Mutating an antibody Fv against a HicB-like antitoxin

The surface covered by the binder combined a stretch of β-strands with a neighbouring helix, whose hydrophobic side chains lay among acidic ones. It belonged to a HicB-like antitoxin domain-containing protein from the Patescibacteria group. Nothing here was measured: every structure and outcome was computed.

Target sequence: MNWLNSQSKIRVTELAVSLPVAFIEEGNTVIAYTPSLDLSTCGQNKTEAKKMFEEAVQIFFDDLVESDTVDEVLSGLGWKKDLKQASWVPPVVSQESIGVKVPALA

Starting Fv: VH: EVKLVESGGGLVKPGGSLKLSCAASGFKFSRAIMSWVRQTPEKRLEWVVSIQINGLTFYLDSVKGRFTVSRDNARNILYLQMTSLRSEDTAMYFCARGLYPYAYTPGGLGVWGAGTSVTVSS VL: DVLMTQTPLSLPVSLGDQASISCRSSQTINPRYGLSTLDWFLQKPGQSPKLLIYKISNRLSGVPDRFSGSGSGTDFTLKISRVEAEDLGVYYCFQSSPTLQTFGGGTKLEIK

Predicted starting complex, target first:
């Protein structure tokens, strides 16, 4: 509460959005990354990395609310306000898997 | 205001032990990756260790098995327990935090303490 | 594992000159998926290092626009368009990933 003084009267409710997340093996760890926030976390496996990612996203938004920097940071990441829904919209339209051909091992 | 204050440095003989502390204030300590970085007398900077918010730790190879990082989230203190100290461990030891709002991700060491000096000498 | 080589080791300049500092990594810096990135620090005498540029080219708030970072792959550059007395000190590049973080050897920017 001390860092959330009376300067902001913003009532924060749930932000129900879907974020694209890539899970990448790096050495003995798994990295979880979203381009929507340019945010990564790591864990010993995918399950742990996913749990840490969910927690880190919550912390990310909690910190923005507490510092009254939501607009500045999300706009800088390419998010847009949807005034009809009173919500923030991430810049991601959709995500798909597309089959491609790669060079074969020599 | 974000502040990091290191303590616990001193003179110790090779093979000895020392425990460093870093008192943190002005931010939610439990929500940040914390790191120790050292600067040798030759002014080379070396990352030593980082501790993630989930407790996962990553060490510089030369200190692995000899140094142990830990955190007390209730008291906002980062620790570095050093054992089997060698002359090459002589350095100024800094506590560092990443850059807001991404203080829970690696890199971007935006906040540093003033450091505490460790001398390992016979 | 990752070696960061800075050149030059010492860079004498006159005030108002442009300065250019190079950092070369022994391994590719890949910012995709947050795998690794490169930062720049300035350390003035008697002070702790201060972050200037993060993620290759982003200036930290309060850093003058005469500082610019660029590069990709293994080759990175910090440029100062017009050196001022407050810019003197030792510059370090810094590679980071979740598992390993490495500083360059430093470049001393000093008056000719």
């Amino acid at each position: 509460m001390n860092w959330l003084n009376s300067q902001s009267k913003i009532r924060v409710t749930e932000l129900a959005v879907s974020l694209p997340v890539a899970f990448i093996e790096e050495g003995n760890t798994v990295i979880a990354y979203t381009p929507s926030l340019d945010l990564s976390t790591c864990g010993q496996n995918k399950t742990e990395a996913k749990k840490m990612f969910e927690e880190a996203v919550q912390i990310f938004f909690d910190d923005l609310v507490e510092s009254d920097t939501v607009d500045e940071v999300l706009s800088g990441l390419g998010w847009k306000k949807d005034l009809k829904q009173a919500s923030w919209v991430p810049p991601v339209v959709s995500q798909e898997s597309i089959g491609v051909k790669v060079p074969a091992l020599a | 205001e974000v502040k990091l204050v290191e303590s616990g440095g001193g003179l110790v003989k090779p093979g000895g032990s020392l425990k460093l502390s870093c008192a943190a204030s002005g931010f939610k300590f439990s929500r940040a990756i914390m790191s120790w970085v050292r600067q040798t007398p030759e002014k080379r900077l070396e990352w030593v260790v980082s501790i993630q918010i989930n407790g996962l730790t990553f060490y510089l190879d030369s200190v692995k098995g000899r140094f142990t990082v830990s955190r007390d989230n209730a008291r906002n203190i980062l620790y570095l327990q050093m054992t089997s100290l060698r002359s090459e461990d002589t350095a100024m030891y800094f506590c560092a935090r990443g850059l807001y709002p991404y203080a829970y991700t690696p890199g971007g060491l935006g906040v540093w303490g003033a450091g505490t000096s460790v001398t390992v000498s016979s | 594992d990752v070696l960061m080589t800075q050149t030059p080791l010492s860079l004498p300049v006159s005030l108002g000159d442009q300065a250019s500092i190079s950092c070369r990594s022994s391994q590719t810096i890949n910012p995709r998926y947050g795998l690794s990135t490169l930062d720049w620090f300035l350390q003035k005498p008697g002070q702790s290092p201060k972050l200037l540029i993060y993620k290759i080219s982003n200036r930290l708030s309060g850093v003058p626009d005469r500082f610019s970072g660029s590069g990709s792959g293994t080759d990175f550059t910090l440029k100062i368009s017009r050196v001022e007395a407050e810019d003197l000190g030792v510059y370090y590049c810094f590679q980071s990933s979740p598992t390993l973080q490495t500083f360059g050897g430093g470049t001393k920017l000093e008056i000719k």

Numbering ran sequentially along each chain, with no antibody scheme applied. Each step mutated the baseline, the best design up to that point.

Step 1. Heavy-chain L56M and Y102F changed a CDR-H2 leucine lying against target Gly43 and Gln44, and a CDR-H3 tyrosine against target Phe60. Per the model, the pair probably did not alter affinity. Met56 added target Cys42, and Phe102 added target Ala56 and Ile59. These conservative swaps widened the packing without evident benefit, and neither was kept.

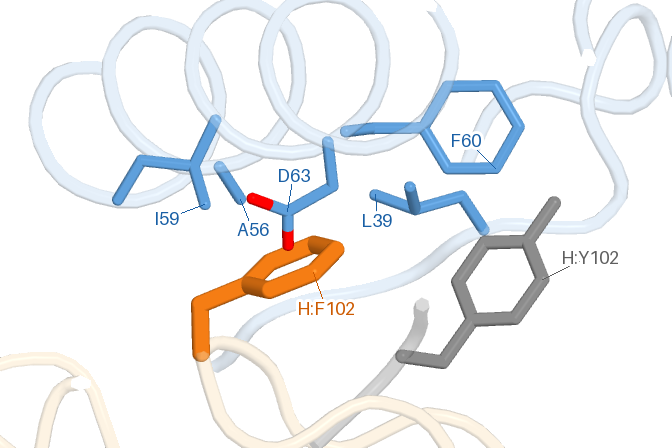
Heavy-chain Y102F near target Ala56, Ile59 and Phe60, with the old binder laid onto the new pose (old side chain gray, new orange, target blue). Only one of the repeated predictions is pictured each time, with dashes for its possible hydrogen bonds; the discussion ignores those that don't recur across predictions.

Step 2. Heavy-chain K28H and P106R came with light-chain P98W. Lys28, in CDR-H1, had formed a salt bridge with target Glu66, Pro106 had no stable contact, and Pro98, in CDR-L3, had rested on target Ile31. The binder bearing these mutations was predicted to outperform the baseline, and replaced it. His28 hydrogen-bonded to Glu66, Arg106 paired with target Glu26, and Trp98 found no steady partner. New hydrogen bonds elsewhere, to target Asp63 and Ser40, may have helped, but no single mutation could be credited.

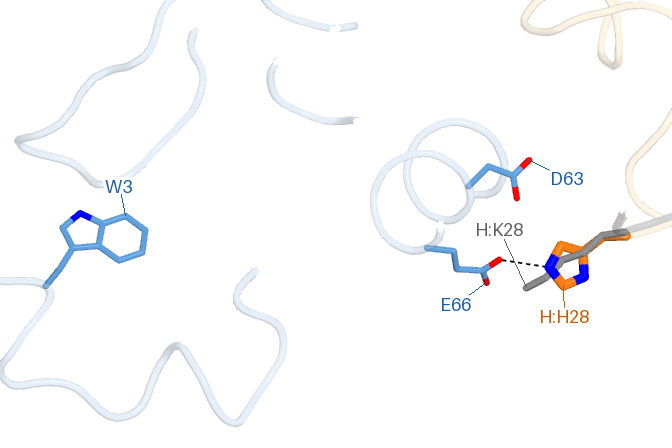
Heavy-chain K28H near target Asp63 and Glu66.

Step 3. Heavy-chain I53W and L56M altered CDR-H2, where Ile53 had touched target Met52 and Leu56 had covered target Cys42 to Gln44. Predicted direction for binding: downward. Trp53 added target Ala56 and a hydrogen bond to target Glu55, while Met56 kept the leucine's partners. However, heavy-chain Phe58 left target Thr29 and heavy-chain Tyr104 left target Ile59 and Phe60, losses that may have outweighed the gain.

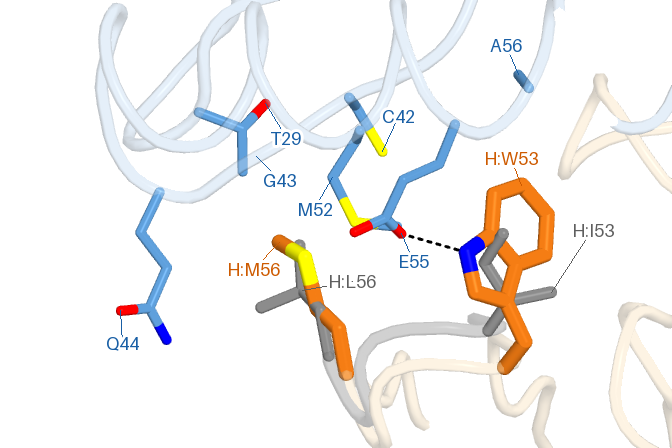
Heavy-chain I53W and L56M near target Cys42, Gln44, Met52 and Glu55.

Step 4. Heavy-chain Q52F replaced a glutamine that only grazed target Cys42. The model suggested that affinity was probably unchanged, so the baseline stayed. The ring settled against Cys42, a suitably nonpolar partner, but the hydrogen bond from heavy-chain Thr105 to target Ser40 disappeared, perhaps cancelling the benefit.

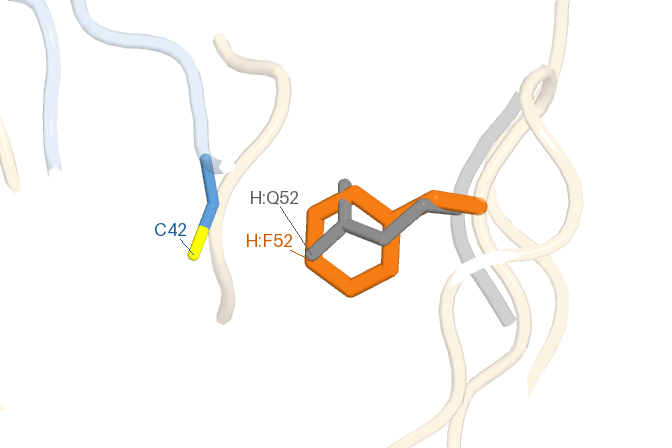
Heavy-chain Q52F beside target Cys42.

Step 5. Light-chain G34S and K55Y changed a CDR-L1 glycine that brushed target Tyr33 and Asp38, and a CDR-L2 lysine salt-bridged to Asp38. This binder underperformed the baseline in the prediction. Ser34 leaned on target Tyr33, while Tyr55 hardly reached Asp38. Light-chain Trp98 gained packing on the strands, but losing the salt bridges to target Asp38 and Glu26 may have cost more.

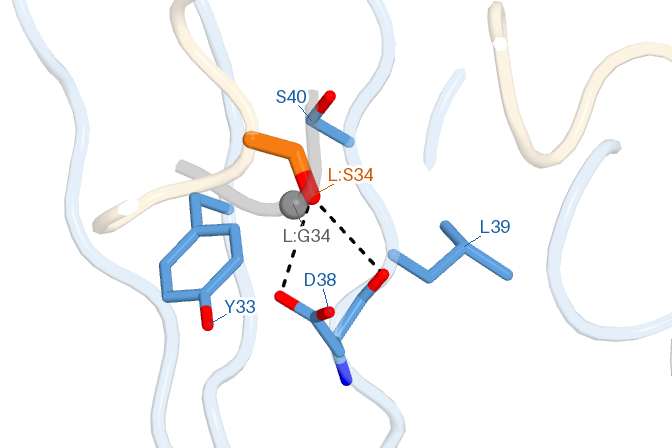
Light-chain G34S near target Tyr33, Asp38 and Ser40.

Step 6. Heavy-chain I53Y and Y100H replaced the isoleucine on target Met52 and a CDR-H3 tyrosine at the edge of target Asp63. The computed effect on binding was downward. Tyr53 stayed on Met52 and hydrogen-bonded to its backbone, while His100 held no lasting contact. Heavy-chain Arg31 lost its salt bridges to target Asp63 and Glu66, a plausible cause.

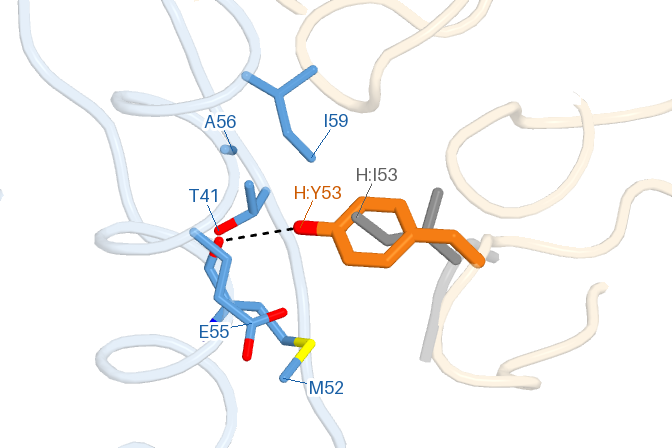
Heavy-chain I53Y near target Met52, Glu55 and Ala56.

Step 7. Light-chain G34D put a carboxylate on the glycine that had skimmed target Tyr33 and Asp38. Per the model, it probably boosted affinity, and it entered the baseline. Asp34 packed against target Tyr33 and Ser40 and hydrogen-bonded to Ser40. The pose shifted, bringing heavy-chain Tyr102 onto target Phe60 and heavy-chain Tyr104 onto target Ala56, while heavy-chain Arg106 parted from target Glu26. The new polar anchor may have favored a better overall seating.

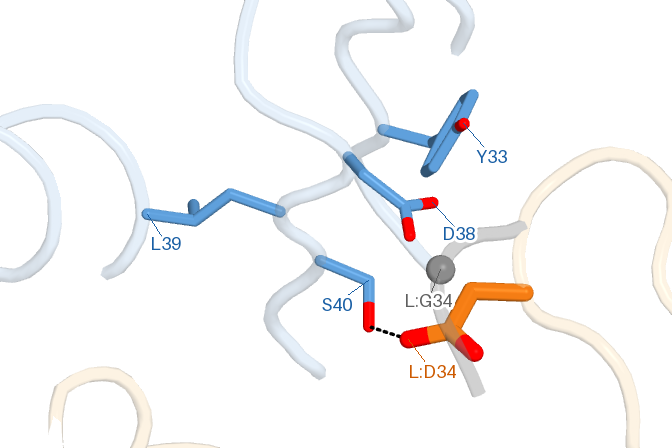
Light-chain G34D near target Tyr33, Asp38 and Ser40.

Step 8. Heavy-chain Y100V and Y102K were combined with light-chain W98N. In the shifted pose, Tyr100 had hydrogen-bonded to target Asp63, Ser67 and Thr69, Tyr102 had packed against target Leu39 and Phe60, and Trp98 had covered target Ile31 and Ser40 to Cys42. The mutant was predicted to underperform the baseline. Val100 lost contact, Lys102 merely brushed target Asp38, and Asn98 touched Cys42 and hydrogen-bonded to target Glu26. Removing so much aromatic surface was the likely cost, though the shares could not be separated.

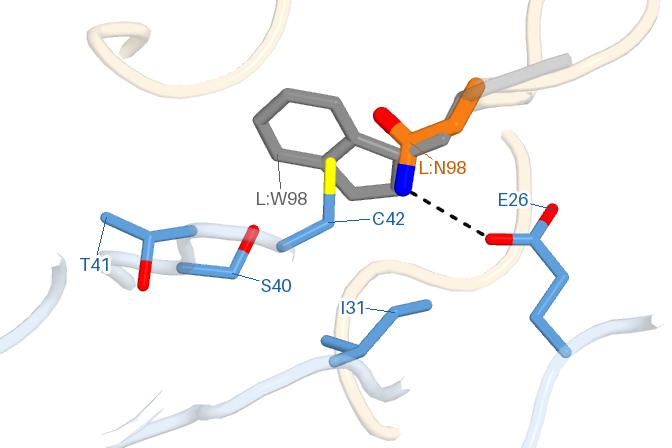
Light-chain W98N near target Glu26, Ile31 and Cys42.

Step 9. Heavy-chain Y100Q removed the tyrosine bonded to target Asp63, Ser67 and Thr69, and light-chain Y33W enlarged a ring lying on target Ala22, Ile24 and Tyr33. Modelled direction for binding: none. Gln100 scarcely met Asp63, and light-chain Trp33 kept Ile24 and the target tyrosine. The Tyr100 hydrogen bonds seemed dispensable, unless the tryptophan compensated. Neither mutation was retained.

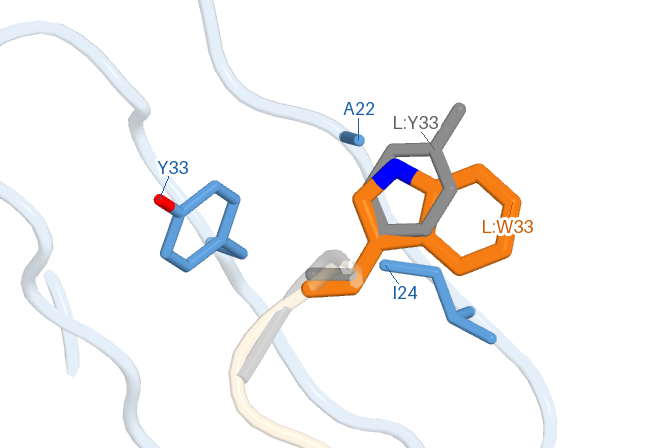
Light-chain Y33W near target Ala22, Ile24 and Tyr33.

Step 10. Heavy-chain Q52F and I53W were paired. Gln52 had lightly touched target Cys42 and Met52, and Ile53 had rested on Met52. According to the model, the pair probably raised affinity, and both were carried forward. Phe52 packed against Cys42 and Met52, while Trp53 spread over target Met52, Glu55, Ala56 and Ile59 and hydrogen-bonded to Glu55, as did heavy-chain Asn54. The rings appeared to fill the space between strand and helix. Neither had helped in steps 3 and 4, so the gain may have needed their pairing, the shifted pose, or both.

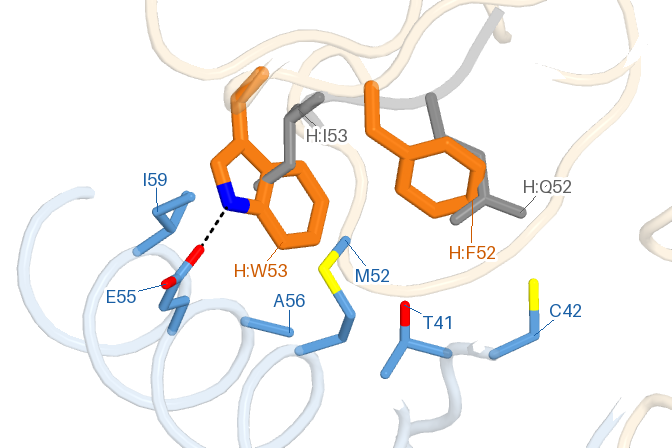
Heavy-chain Q52F and I53W near target Cys42, Met52, Glu55 and Ile59.

Step 11. Heavy-chain R31S shortened a CDR-H1 arginine that lay on target Ile59 and formed salt bridges with target Asp63 and Glu66. The serine variant fell behind the baseline in predicted binding. Ser31 still touched Ile59 but could not pair with the acids, suggesting that this end of the helix wanted a long, positive side chain.

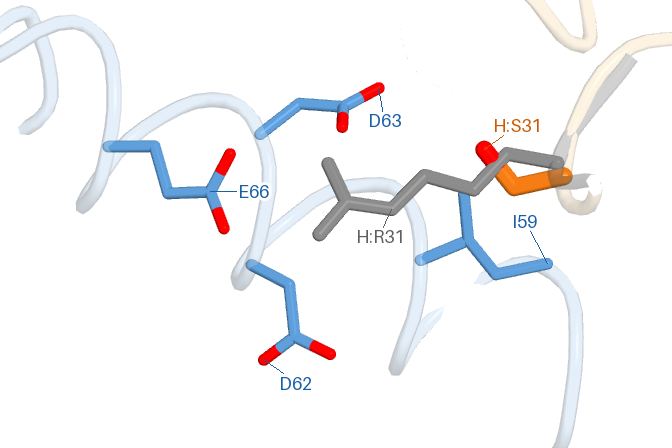
Heavy-chain R31S near target Ile59, Asp63 and Glu66.

Step 12. Heavy-chain H28Q, F52M and W53F changed the histidine on target Glu66, the phenylalanine on target Cys42 and Met52, and the tryptophan along the helix. Expected direction for binding: downward. Gln28 kept a hydrogen bond to Glu66, and the new residues at 52 and 53 kept their packing partners. Phe53, lacking the indole NH, could not bond to target Glu55, and heavy-chain Asn54 let go of it too, possibly explaining the decline.

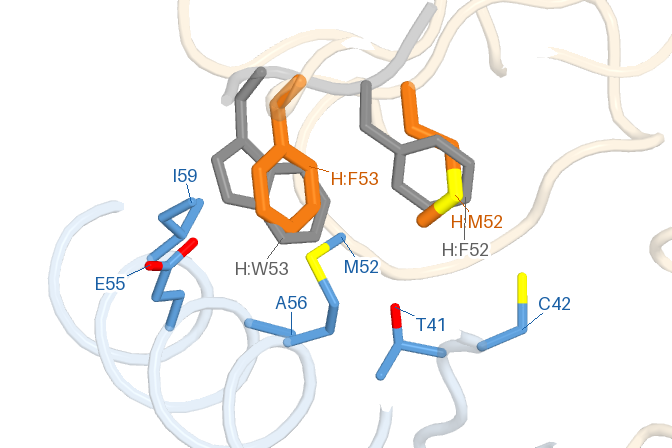
Heavy-chain F52M and W53F near target Cys42, Met52 and Glu55.

Step 13. Light-chain R32E reversed the charge of a CDR-L1 residue with no stable target contact. Per the model, it probably lowered affinity. Glu32 made no steady contact either, so the contacts offered no explanation. Longer-range repulsion from the acidic target surface was one possibility.

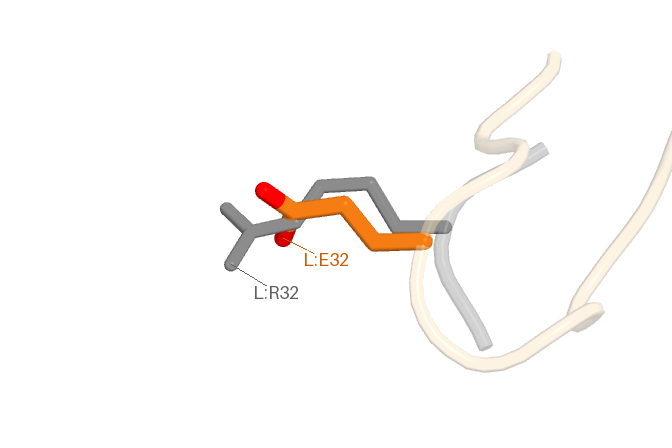
Light-chain R32E, with no target residue close enough to draw.

Step 14. Heavy-chain Y104I replaced a CDR-H3 ring packed against target Ile59 and Phe60. The binder bearing it was predicted to perform like the baseline, which was retained. Ile104 touched target Leu39, Ala56 and Ile59, and heavy-chain Tyr102 took up Phe60. This greasy patch apparently accepted a branched side chain as readily as a ring.

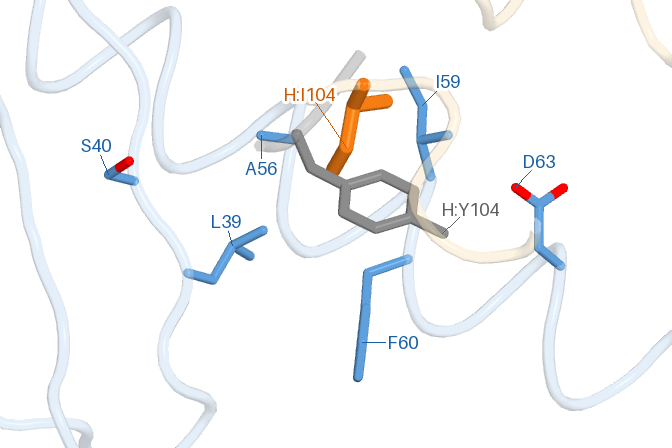
Heavy-chain Y104I near target Leu39, Ala56, Ile59 and Phe60.

Step 15. Heavy-chain Y102H and light-chain R32E changed residues that lacked steady target contacts in this baseline. The predicted trend in binding was downward. His102 only grazed target Phe60, and Glu32 remained without a partner. Since R32E alone had been unfavorable, it was the likelier cause.

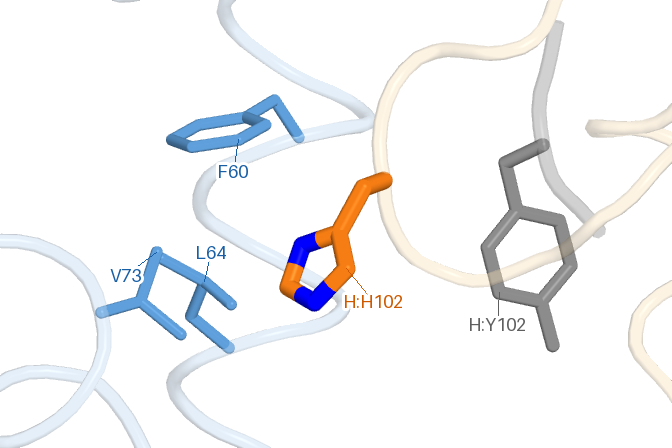
Heavy-chain Y102H near target Phe60, with the old binder laid onto the new pose.

Step 16. Heavy-chain L56M and Y102H came with light-chain N58Y. Leu56 had touched target Gln44 and Met52, while the other two had no persistent partners. Modelled affinity was probably unaltered, and none was kept. Met56 lay on target Cys42, Gly43, Glu48 and Met52, His102 reached target Phe60, and Tyr58 stayed clear. Loss of the bond between heavy-chain Asn54 and target Glu55 may have offset the added packing.

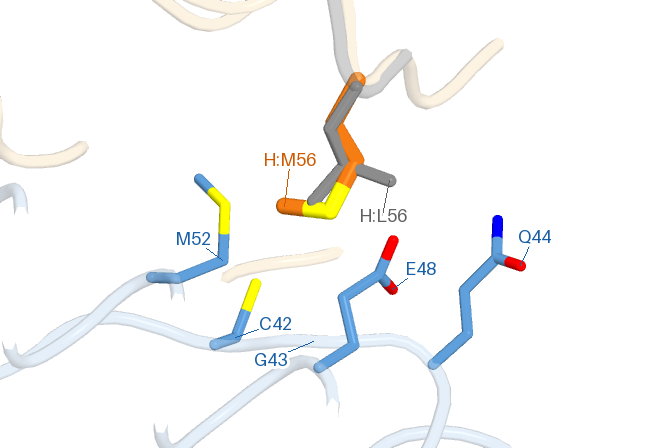
Heavy-chain L56M near target Cys42, Gly43, Glu48 and Met52.

Step 17. Light-chain W98Y exchanged the tryptophan covering target Ile31, Ser40, Thr41 and Cys42 for a smaller ring. This binder was predicted to underperform the baseline by a wide margin. Tyr98 left that patch for target Glu26. Light-chain Asp34 also lost its hydrogen bond to Ser40 and came close to the like-charged target Asp38. The broad indole had probably both covered the strands and kept the light chain seated.

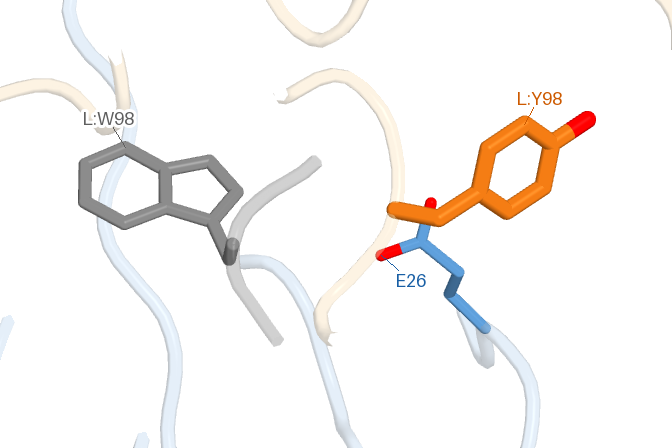
Light-chain W98Y beside target Glu26, with the old binder laid onto the new pose.

Step 18. Heavy-chain N54L and light-chain D34M replaced an asparagine touching target Met52 and bonded to target Glu55, and the aspartate bonded to target Ser40. Computed direction for binding: steeply downward. Leu54 and Met34 still packed against Met52 and Ser40 respectively, but their hydrogen bonds vanished, as did that from heavy-chain Trp53 to Glu55. Nonpolar packing seemed a poor substitute, though neither mutation was tested alone.

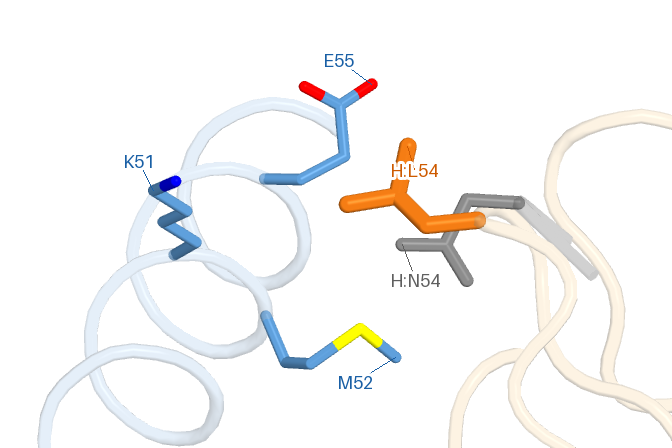
Heavy-chain N54L near target Met52 and Glu55.

The best design came from step 10 and carried heavy-chain K28H, Q52F, I53W and P106R with light-chain G34D and P98W. Its predicted binding was far better than that of the starting Fv, with moderate confidence in the modelled interface.

Final Fv: VH: EVKLVESGGGLVKPGGSLKLSCAASGFHFSRAIMSWVRQTPEKRLEWVVSIFWNGLTFYLDSVKGRFTVSRDNARNILYLQMTSLRSEDTAMYFCARGLYPYAYTRGGLGVWGAGTSVTVSS VL: DVLMTQTPLSLPVSLGDQASISCRSSQTINPRYDLSTLDWFLQKPGQSPKLLIYKISNRLSGVPDRFSGSGSGTDFTLKISRVEAEDLGVYYCFQSSWTLQTFGGGTKLEIK

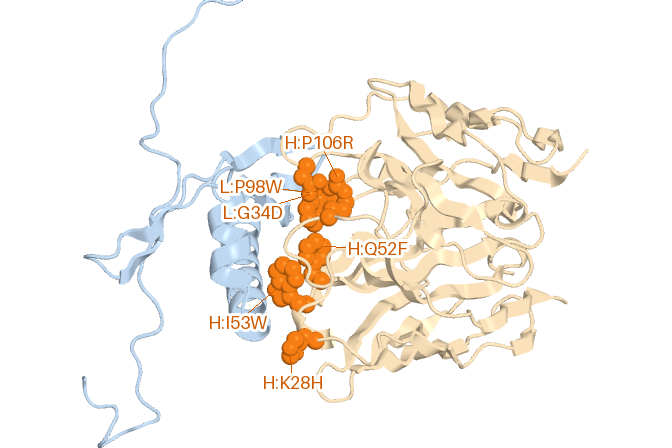
The final complex, with the target pale blue, the binder pale orange and side chains differing from the start as orange spheres.

Overall, the predictions favored large aromatics flanked by polar anchors. On the strands, they favored light-chain Trp98 over target Ile31 and Ser40 to Cys42, with light-chain Asp34 hydrogen-bonded to Ser40. Around target Cys42 and Met52, they favored heavy-chain Phe52 and Trp53 together, with Trp53 and Asn54 donating hydrogen bonds to target Glu55. Further along the helix, target Asp63 and Glu66 suited a positive heavy-chain Arg31, while target Ile59 and Phe60 were served by either tyrosine or isoleucine at heavy-chain 104.

Extra packing from methionine at heavy-chain 56 brought no predicted gain in any combination tried. The changes to avoid, by these predictions, were shrinking light-chain Trp98, trading heavy-chain Arg31 for a short neutral residue, placing an acid at light-chain 32, and making heavy-chain 54 and light-chain 34 nonpolar together.